A minibinder for a Coemansia cytochrome c oxidase assembly factor 6 homolog

The target, a cytochrome c oxidase assembly factor 6 homolog from Coemansia: MSEKTPIPSREERQQCHLARDAYLACLDKSGIDDPSKAGAACDGLRQKVFGTCPESWATYFLQLRAMQKKKERDMEQTAKRLGH

The starting binder, 83 residues long: PLSSFYDNVLKLFKKYFNPSDSFIKELASLLKKGDKEGAKKAIREFASKYGDEADDFEEILINAIDNASNSKEFEEFLEKLLQ

Here is the predicted structure of the unmutated complex.
Amino acid sequence: MSEKTPIPSREERQQCHLARDAYLACLDKSGIDDPSKAGAACDGLRQKVFGTCPESWATYFLQLRAMQKKKERDMEQTAKRLGH
Amino acid sequence: PLSSFYDNVLKLFKKYFNPSDSFIKELASLLKKGDKEGAKKAIREFASKYGDEADDFEEILINAIDNASNSKEFEEFLEKLLQ
């Protein structure tokens, strides 16, 4: 059994990226920083991400967005302290 | 938490590309010195061997380095791979 997982084809990556972008745009429109707090909002798009992307990539996309949103909040708090 | 993010990034790197021990040692050494730009350059050179197949993975690794607010955690996970 191979220990190496094949990289998704270009077409598979494109479909995965389209699903990712649609889901993240839905979260942005809904004002949701944390996908675990989305409830039923955007749920169909989330299911499509996990249906078109490898699970580890989908997990990475959500983790990365959460880190980026936290970084934005931290920078906002710093700016307030500096009198902006 | 941040450690689970970096663990997932390293698992993806190892799972899809199975990089050599020497490359992992080079990358860990650069990050240990705080040389983020050197580490990114090494990742881009590694990924160029695979063409556009590695573009997503290159982006994943570079984003991990750029978004590290706690680079010690990333260094520690890389060192575990060397042991």
């Amino acid at each position: 059994m191979s220990e190496k997982t094949p990289i998704p084809s270009r077409e598979e990556r494109q479909q995965c990226h389209l699903a990712r972008d649609a889901y993240l745009a839905c979260l942005d429109k809904s004002g949701i920083d944390d996908p675990s707090k989305a409830g039923a909002a955007c749920d169909g798009l989330r299911q499509k991400v996990f249906g078109t992307c490898p699970e580890s990539w989908a997990t990475y996309f959500l983790q990365l967005r959460a880190m980026q949103k936290k970084k934005e909040r931290d920078m906002e708090q710093t700016a307030k302290r500096l009198g902006h | 938490p941040l450690s689970s993010f970096y663990d997932n990034v390293l698992k993806l790197f190892k799972k899809y590309f199975n990089p050599s021990d020497s490359f992992i040692k080079e990358l860990a050494s650069l990050l240990k010195k705080g040389d983020k730009e050197g580490a990114k350059k090494a990742i881009r050179e590694f990924a160029s061997k695979y063409g556009d197949e590695a573009d997503d993975f290159e982006e994943i690794l570079i984003n991990a380095i750029d978004n590290a607010s706690n680079s010690k955690e990333f260094e520690e996970f890389l060192e575990k791979l060397l042991q």

The target site combines a loop around T5, P6 and I7, a polar patch of R10, R13 and H17, and a helical face running from S56 to K71. The binder meets it with helices 1 and 4. All structures and effects on binding here come from computation rather than experiment. Each variant swaps binder residues in the baseline, the best design so far.

The first variant combines F17→M, E59→Q and N67→D. In the baseline, F17 rests on target I7, E59 grazes target Y60, and N67 lies against target M67. Predicted affinity falls. The binder has no reliable placement, and no single swap can be blamed.

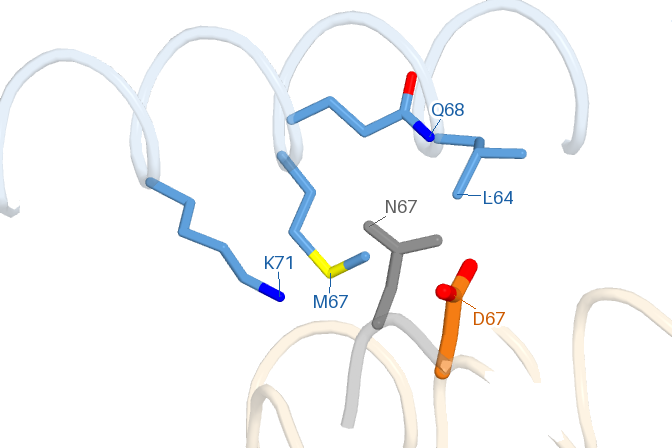
N67→D near target L64, M67, Q68 and K71, with the old side chain gray, the new one orange and target residues blue. Throughout, dashed lines are the polar contacts of just the one model drawn; only those that persist from model to model count as bonds in the text.

Next come F5→H, E59→R and N63→S. F5 nestles among target Y60, Q63, L64 and M67, E59 skims target Y60, and N63 meets target L64. The modelled interaction gets weaker, and its geometry becomes uncertain. Polar histidine may suit this largely hydrophobic patch poorly, though the other swaps could contribute.

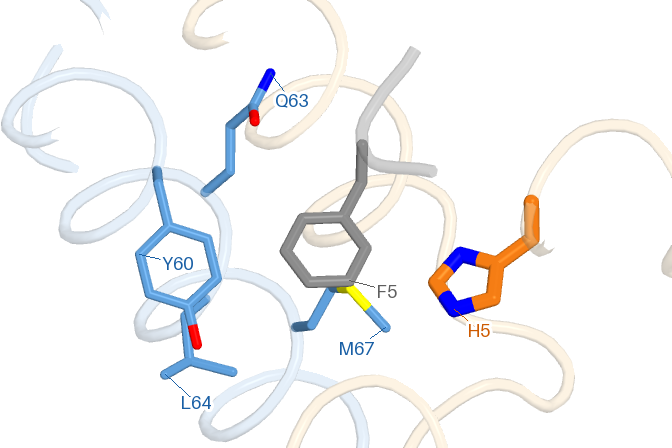
F5→H, overlaid on the baseline pose, with target Y60, Q63, L64 and M67.

S4→H, F17→W and D52→Q are tried together. S4 brushes target Q63, F17 contacts target I7, and D52 forms a salt bridge with target R10 and a backbone hydrogen bond to target R13. Computed binding goes down, with no dependable pose. Losing the acid beside two arginines is one possible cause.

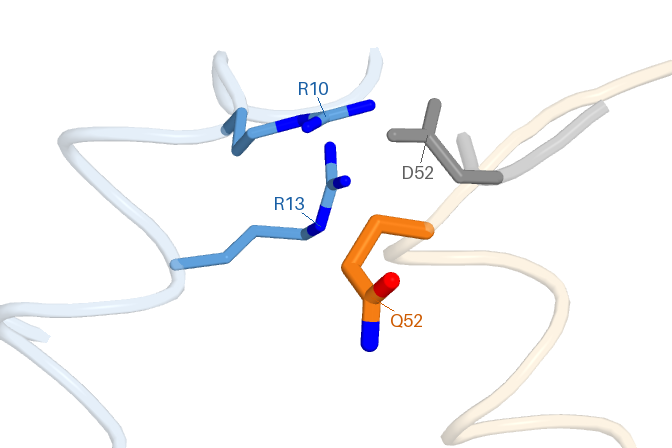
D52→Q, overlaid on the baseline pose, with target R10 and R13.

Y16→R replaces a ring that lies along target T5, P6 and I7. This variant is less likely to bind, by the model, which cannot place it with confidence. A flexible, charged chain may fit the loop less well than a flat ring.

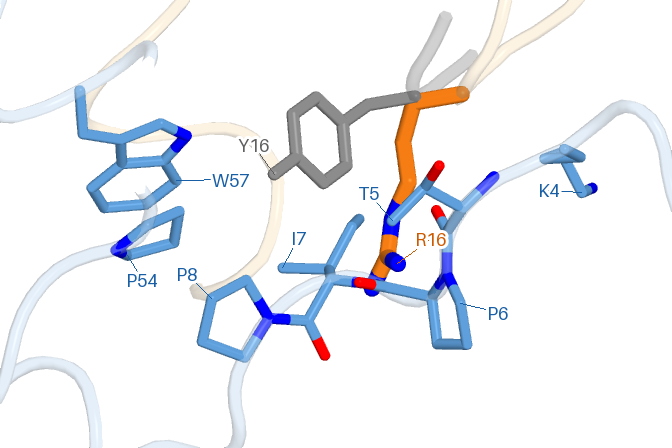
Y16→R, overlaid on the baseline pose, near target T5, P6, I7 and W57.

Y16→D puts a short acid in place of the same loop-facing ring. Predicted affinity falls, and the pose is again unresolved. Since both charges fare poorly, the cause is probably not the sign of the charge.

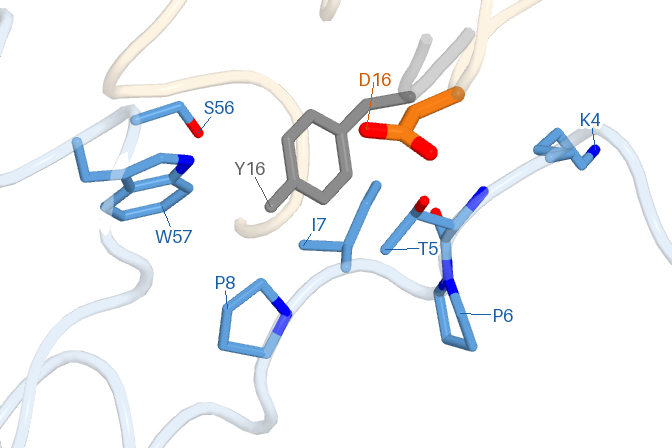
Y16→D, overlaid on the baseline pose, near target T5, P6, I7 and W57.

N8→Q lengthens an amide that hydrogen-bonds to target Q63 and the backbone of target S56. The modelled interaction gets weaker. No trustworthy pose emerges, though the extra methylene may make it harder to satisfy both partners.

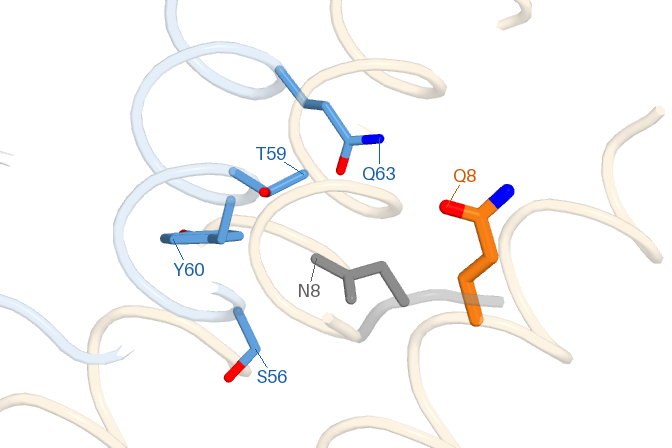
N8→Q, overlaid on the baseline pose, with target S56, T59, Y60 and Q63.

I60→M changes a helix 4 residue that sits against target Y60. Computed binding goes up. Methionine keeps that contact and also reaches target W57, suggesting that an unbranched, flexible chain fits these aromatic rings better. This variant becomes the baseline.

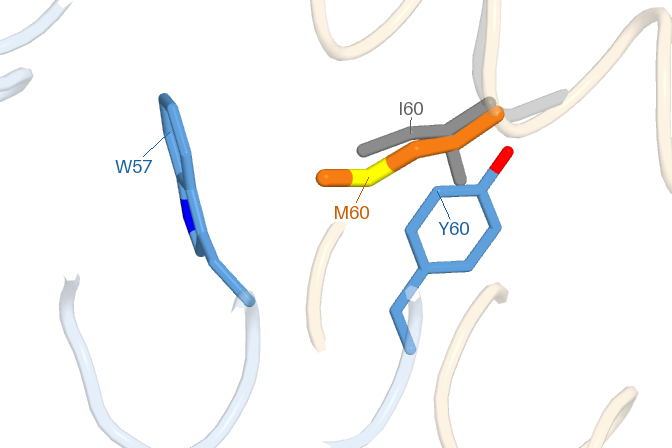
I60→M with target W57 and Y60.

Y16→V, E59→Y and N67→L alter residues that respectively cover the target loop, graze target Y60 and touch target M67. The variant is far less likely to bind, by the model. Without a credible pose, the contributions of the swaps remain unknown.

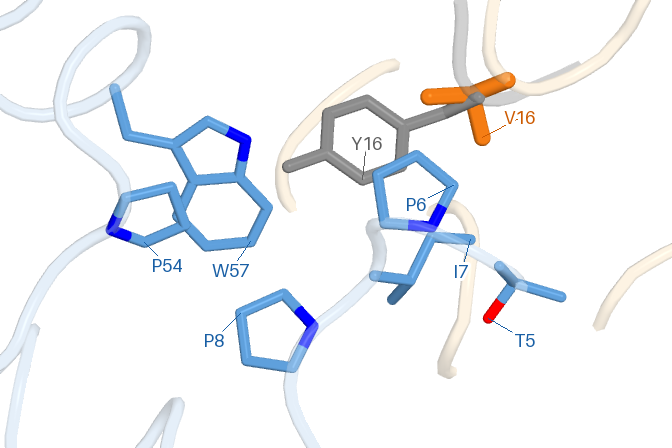
Y16→V near target T5, P6, I7 and W57.

Another variant joins S4→A, N8→Q and N67→P. S4 skims target Q63, N8 hydrogen-bonds to target S56 and Q63, and N67 meets target M67. Predicted affinity falls. Q8 keeps the S56 bond and lies against target T59, Y60 and Q63, but loses the bond to Q63. A4 still brushes target Q63, while P67 only grazes target K71. Binder D56 also loses its salt bridge to target R13. Proline may disturb helix 4, but N8→Q was already unfavorable alone.

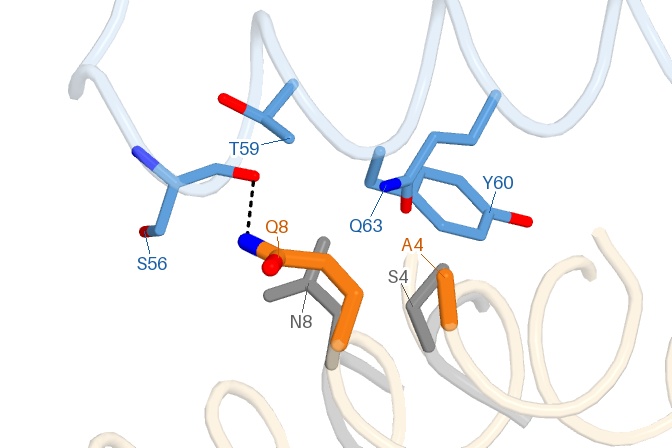
N8→Q and S4→A with target S56, T59, Y60 and Q63.

E53→M removes the charge from a side chain resting on target I7. Computed binding goes down sharply, and the placement becomes unreliable. The I7 contact does not explain this, but the acid may complement nearby target R13.

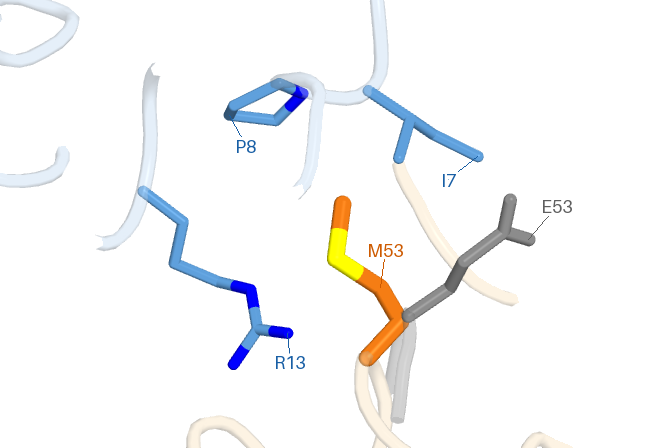
E53→M near target I7, P8 and R13.

Y16→Q offers a neutral amide in place of the ring on target T5, P6 and I7. The modelled interaction gets weaker. Of those partners, glutamine retains only I7. Binder N8 also loses its bond to target Q63, and binder E53 its contact with target I7. Thinner coverage of the loop is a plausible cause.

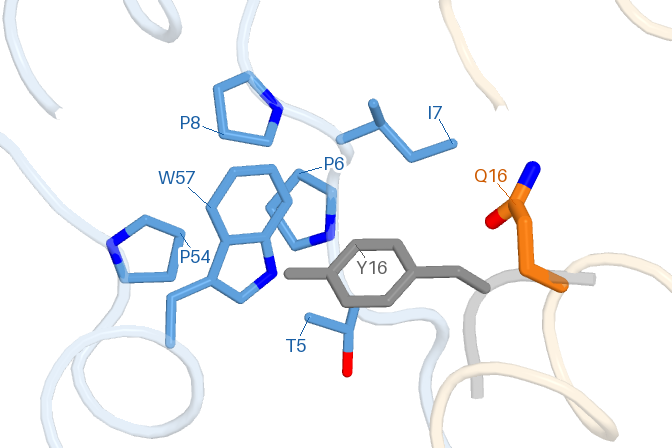
Y16→Q near target T5, P6, I7 and W57.

L2→S, F17→L and N67→L arrive together. L2 and N67 both touch target M67, and F17 rests on target I7. Predicted affinity rises substantially. S2 keeps its contact, L17 just brushes target K4 and I7, and L67 spreads across target M67, Q68 and K71. Binder K15 gains a backbone hydrogen bond with target T5 and binder F57 reaches target I7, although binder M60 leaves target W57.

Leucine plausibly suits the nonpolar stretches of the side chains around it. Still, no swap is isolated, and N67→L also belonged to a much poorer variant. All three are carried into the new baseline.

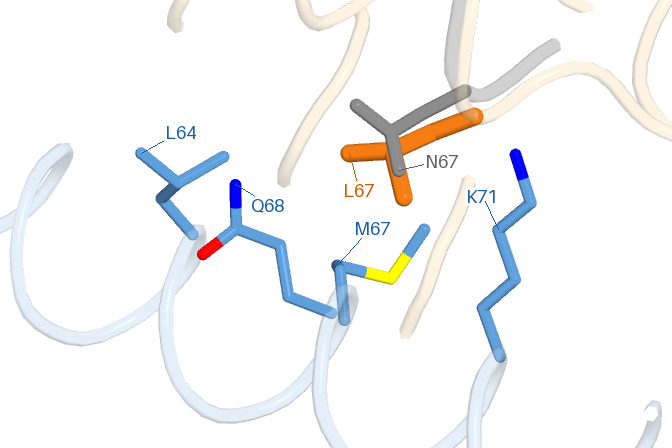
N67→L with target L64, M67, Q68 and K71.

S4→Y, F5→T and Y6→I remodel the start of helix 1. S4 now hydrogen-bonds to target Q63, F5 spans target Y60, Q63, L64 and M67, and Y6 touches target M67. Computed binding goes down steeply. Y4 leans on Q63 without the bond, T5 reaches only target Y60 and M67, and I6 has no lasting contact. Binder N63 also loses a hydrogen bond to target Y60. The smaller residues at 5 and 6 probably leave this face underfilled.

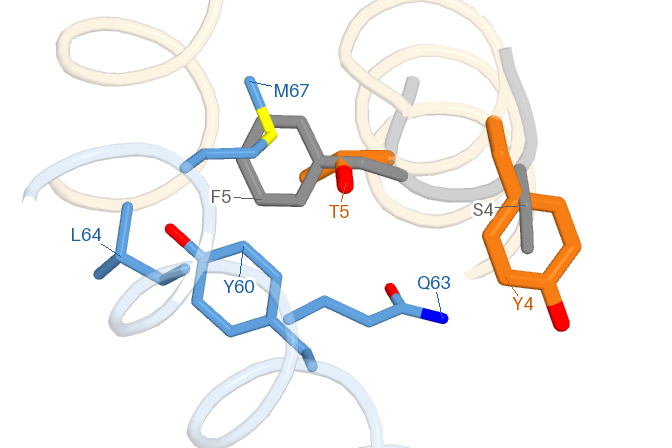
F5→T and S4→Y with target Y60, Q63, L64 and M67.

L12→W enlarges a residue lying against target S56 and Y60. By the model, the variant is much less likely to bind. Tryptophan touches target T5 and hydrogen-bonds to target S56, but leaves target Y60. Binder N8, K15 and Y16 lose their hydrogen bonds to target Q63, T5 and W57, respectively, suggesting that the bulky ring displaces its neighbors.

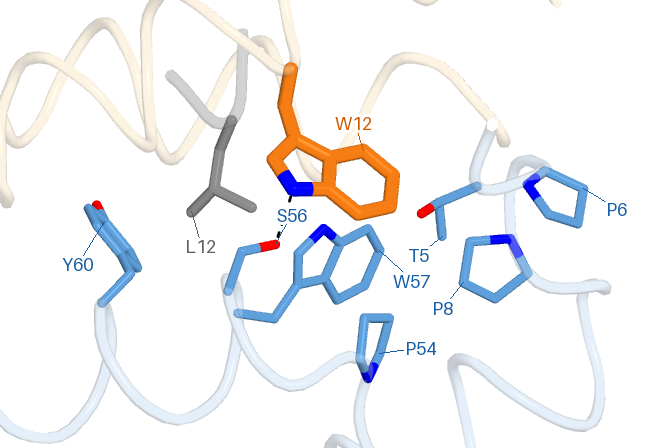
L12→W near target T5, S56, W57 and Y60.

Y16→Q returns on the current baseline, where tyrosine covers target T5, P6, I7 and W57 and hydrogen-bonds to W57. Predicted affinity is essentially unchanged, and tyrosine stays. Glutamine touches target T5, keeps the W57 bond and adds one to the backbone of target P6. Binder L12 and M60 also reach target W57, while binder N8 loses its bond to target Q63. The gains may offset the missing ring, so the cost of a swap can depend on its surroundings.

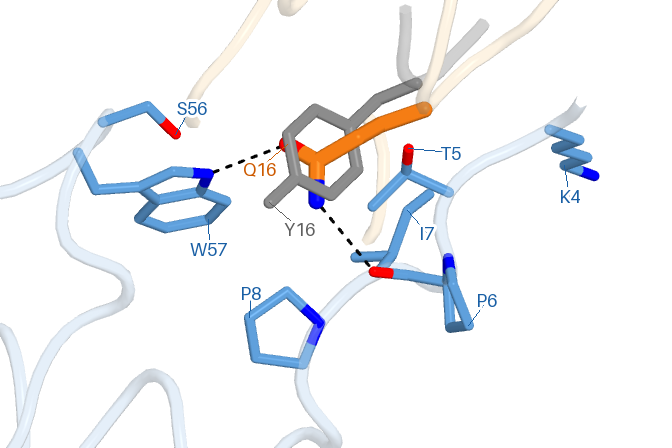
Y16→Q near target T5, P6, I7 and W57.

In F5→W, D66→F and E73→V, the old F5 sits among target Y60, Q63, L64 and M67, D66 makes a backbone hydrogen bond to target K71, and E73 has no persistent partner. The modelled interaction gets much weaker. W5 keeps the same neighbors, F66 only skims K71, and V73 stays clear of the target. Binder N8 loses its bond to target Q63, and binder L67 leaves target M67. Crowding by tryptophan or removal of the acids could be responsible.

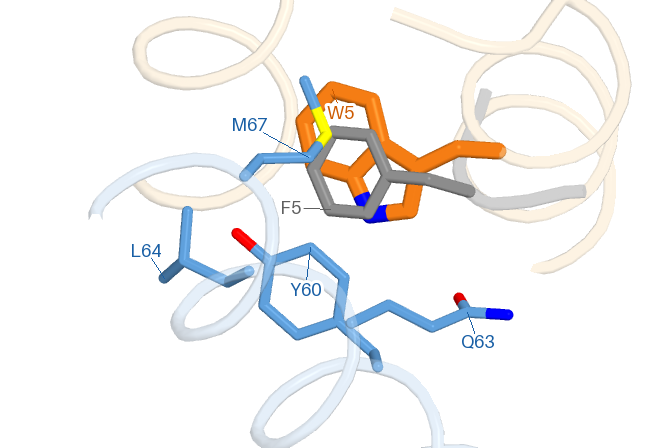
F5→W with target Y60, Q63, L64 and M67.

L17→P, N18→K and E59→L change residues with only glancing contacts, to target K4 and I7, target S2 and target Y60, respectively. Computed binding goes down a long way, leaving no convincing pose. Such light contacts explain little, though proline may distort the end of helix 1.

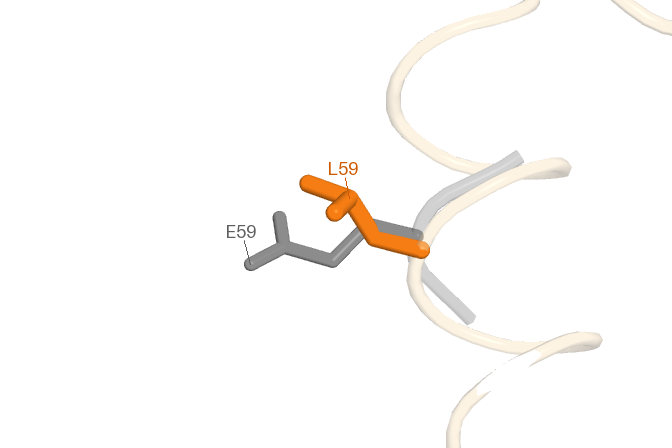
E59→L, overlaid on the baseline pose, with no target residue close enough to show.

The best design carries L2→S, F17→L, I60→M and N67→L. Its interface is confidently modelled, and its predicted binding is far stronger than at the start.

Its sequence: PSSSFYDNVLKLFKKYLNPSDSFIKELASLLKKGDKEGAKKAIREFASKYGDEADDFEEMLINAIDLASNSKEFEEFLEKLLQ

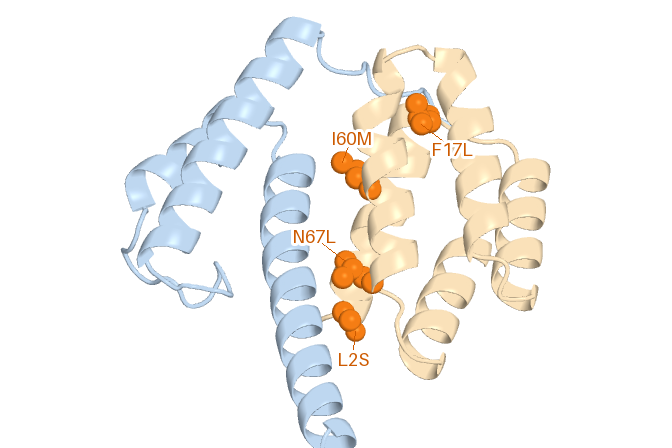
The final complex, with the target pale blue, the binder pale orange and side chains changed from the start as orange spheres.

The predictions favor well-fitted hydrophobic side chains along the target's helical face: binder F5 across target Y60, L64 and M67, L12 and M60 against target Y60, and L67 beside target M67, Q68 and K71. Of these, the support for F5 and L67 comes only from combined swaps. At the target loop, they favor tyrosine at binder position 16, with glutamine tolerated when it can hydrogen-bond to target P6 and W57. They also favor keeping the short amide of binder N8 near target Q63, and the acids D52, E53 and D56 toward the target's R10, R13 and H17 patch, although only E53 among the acids is tested alone.

The swaps to avoid, by these predictions, are a charge at binder position 16, a bulky ring at 12, a longer amide at 8 and methionine in place of the acid at 53. More tentatively, the results argue against replacing F5 or putting proline into either contact helix.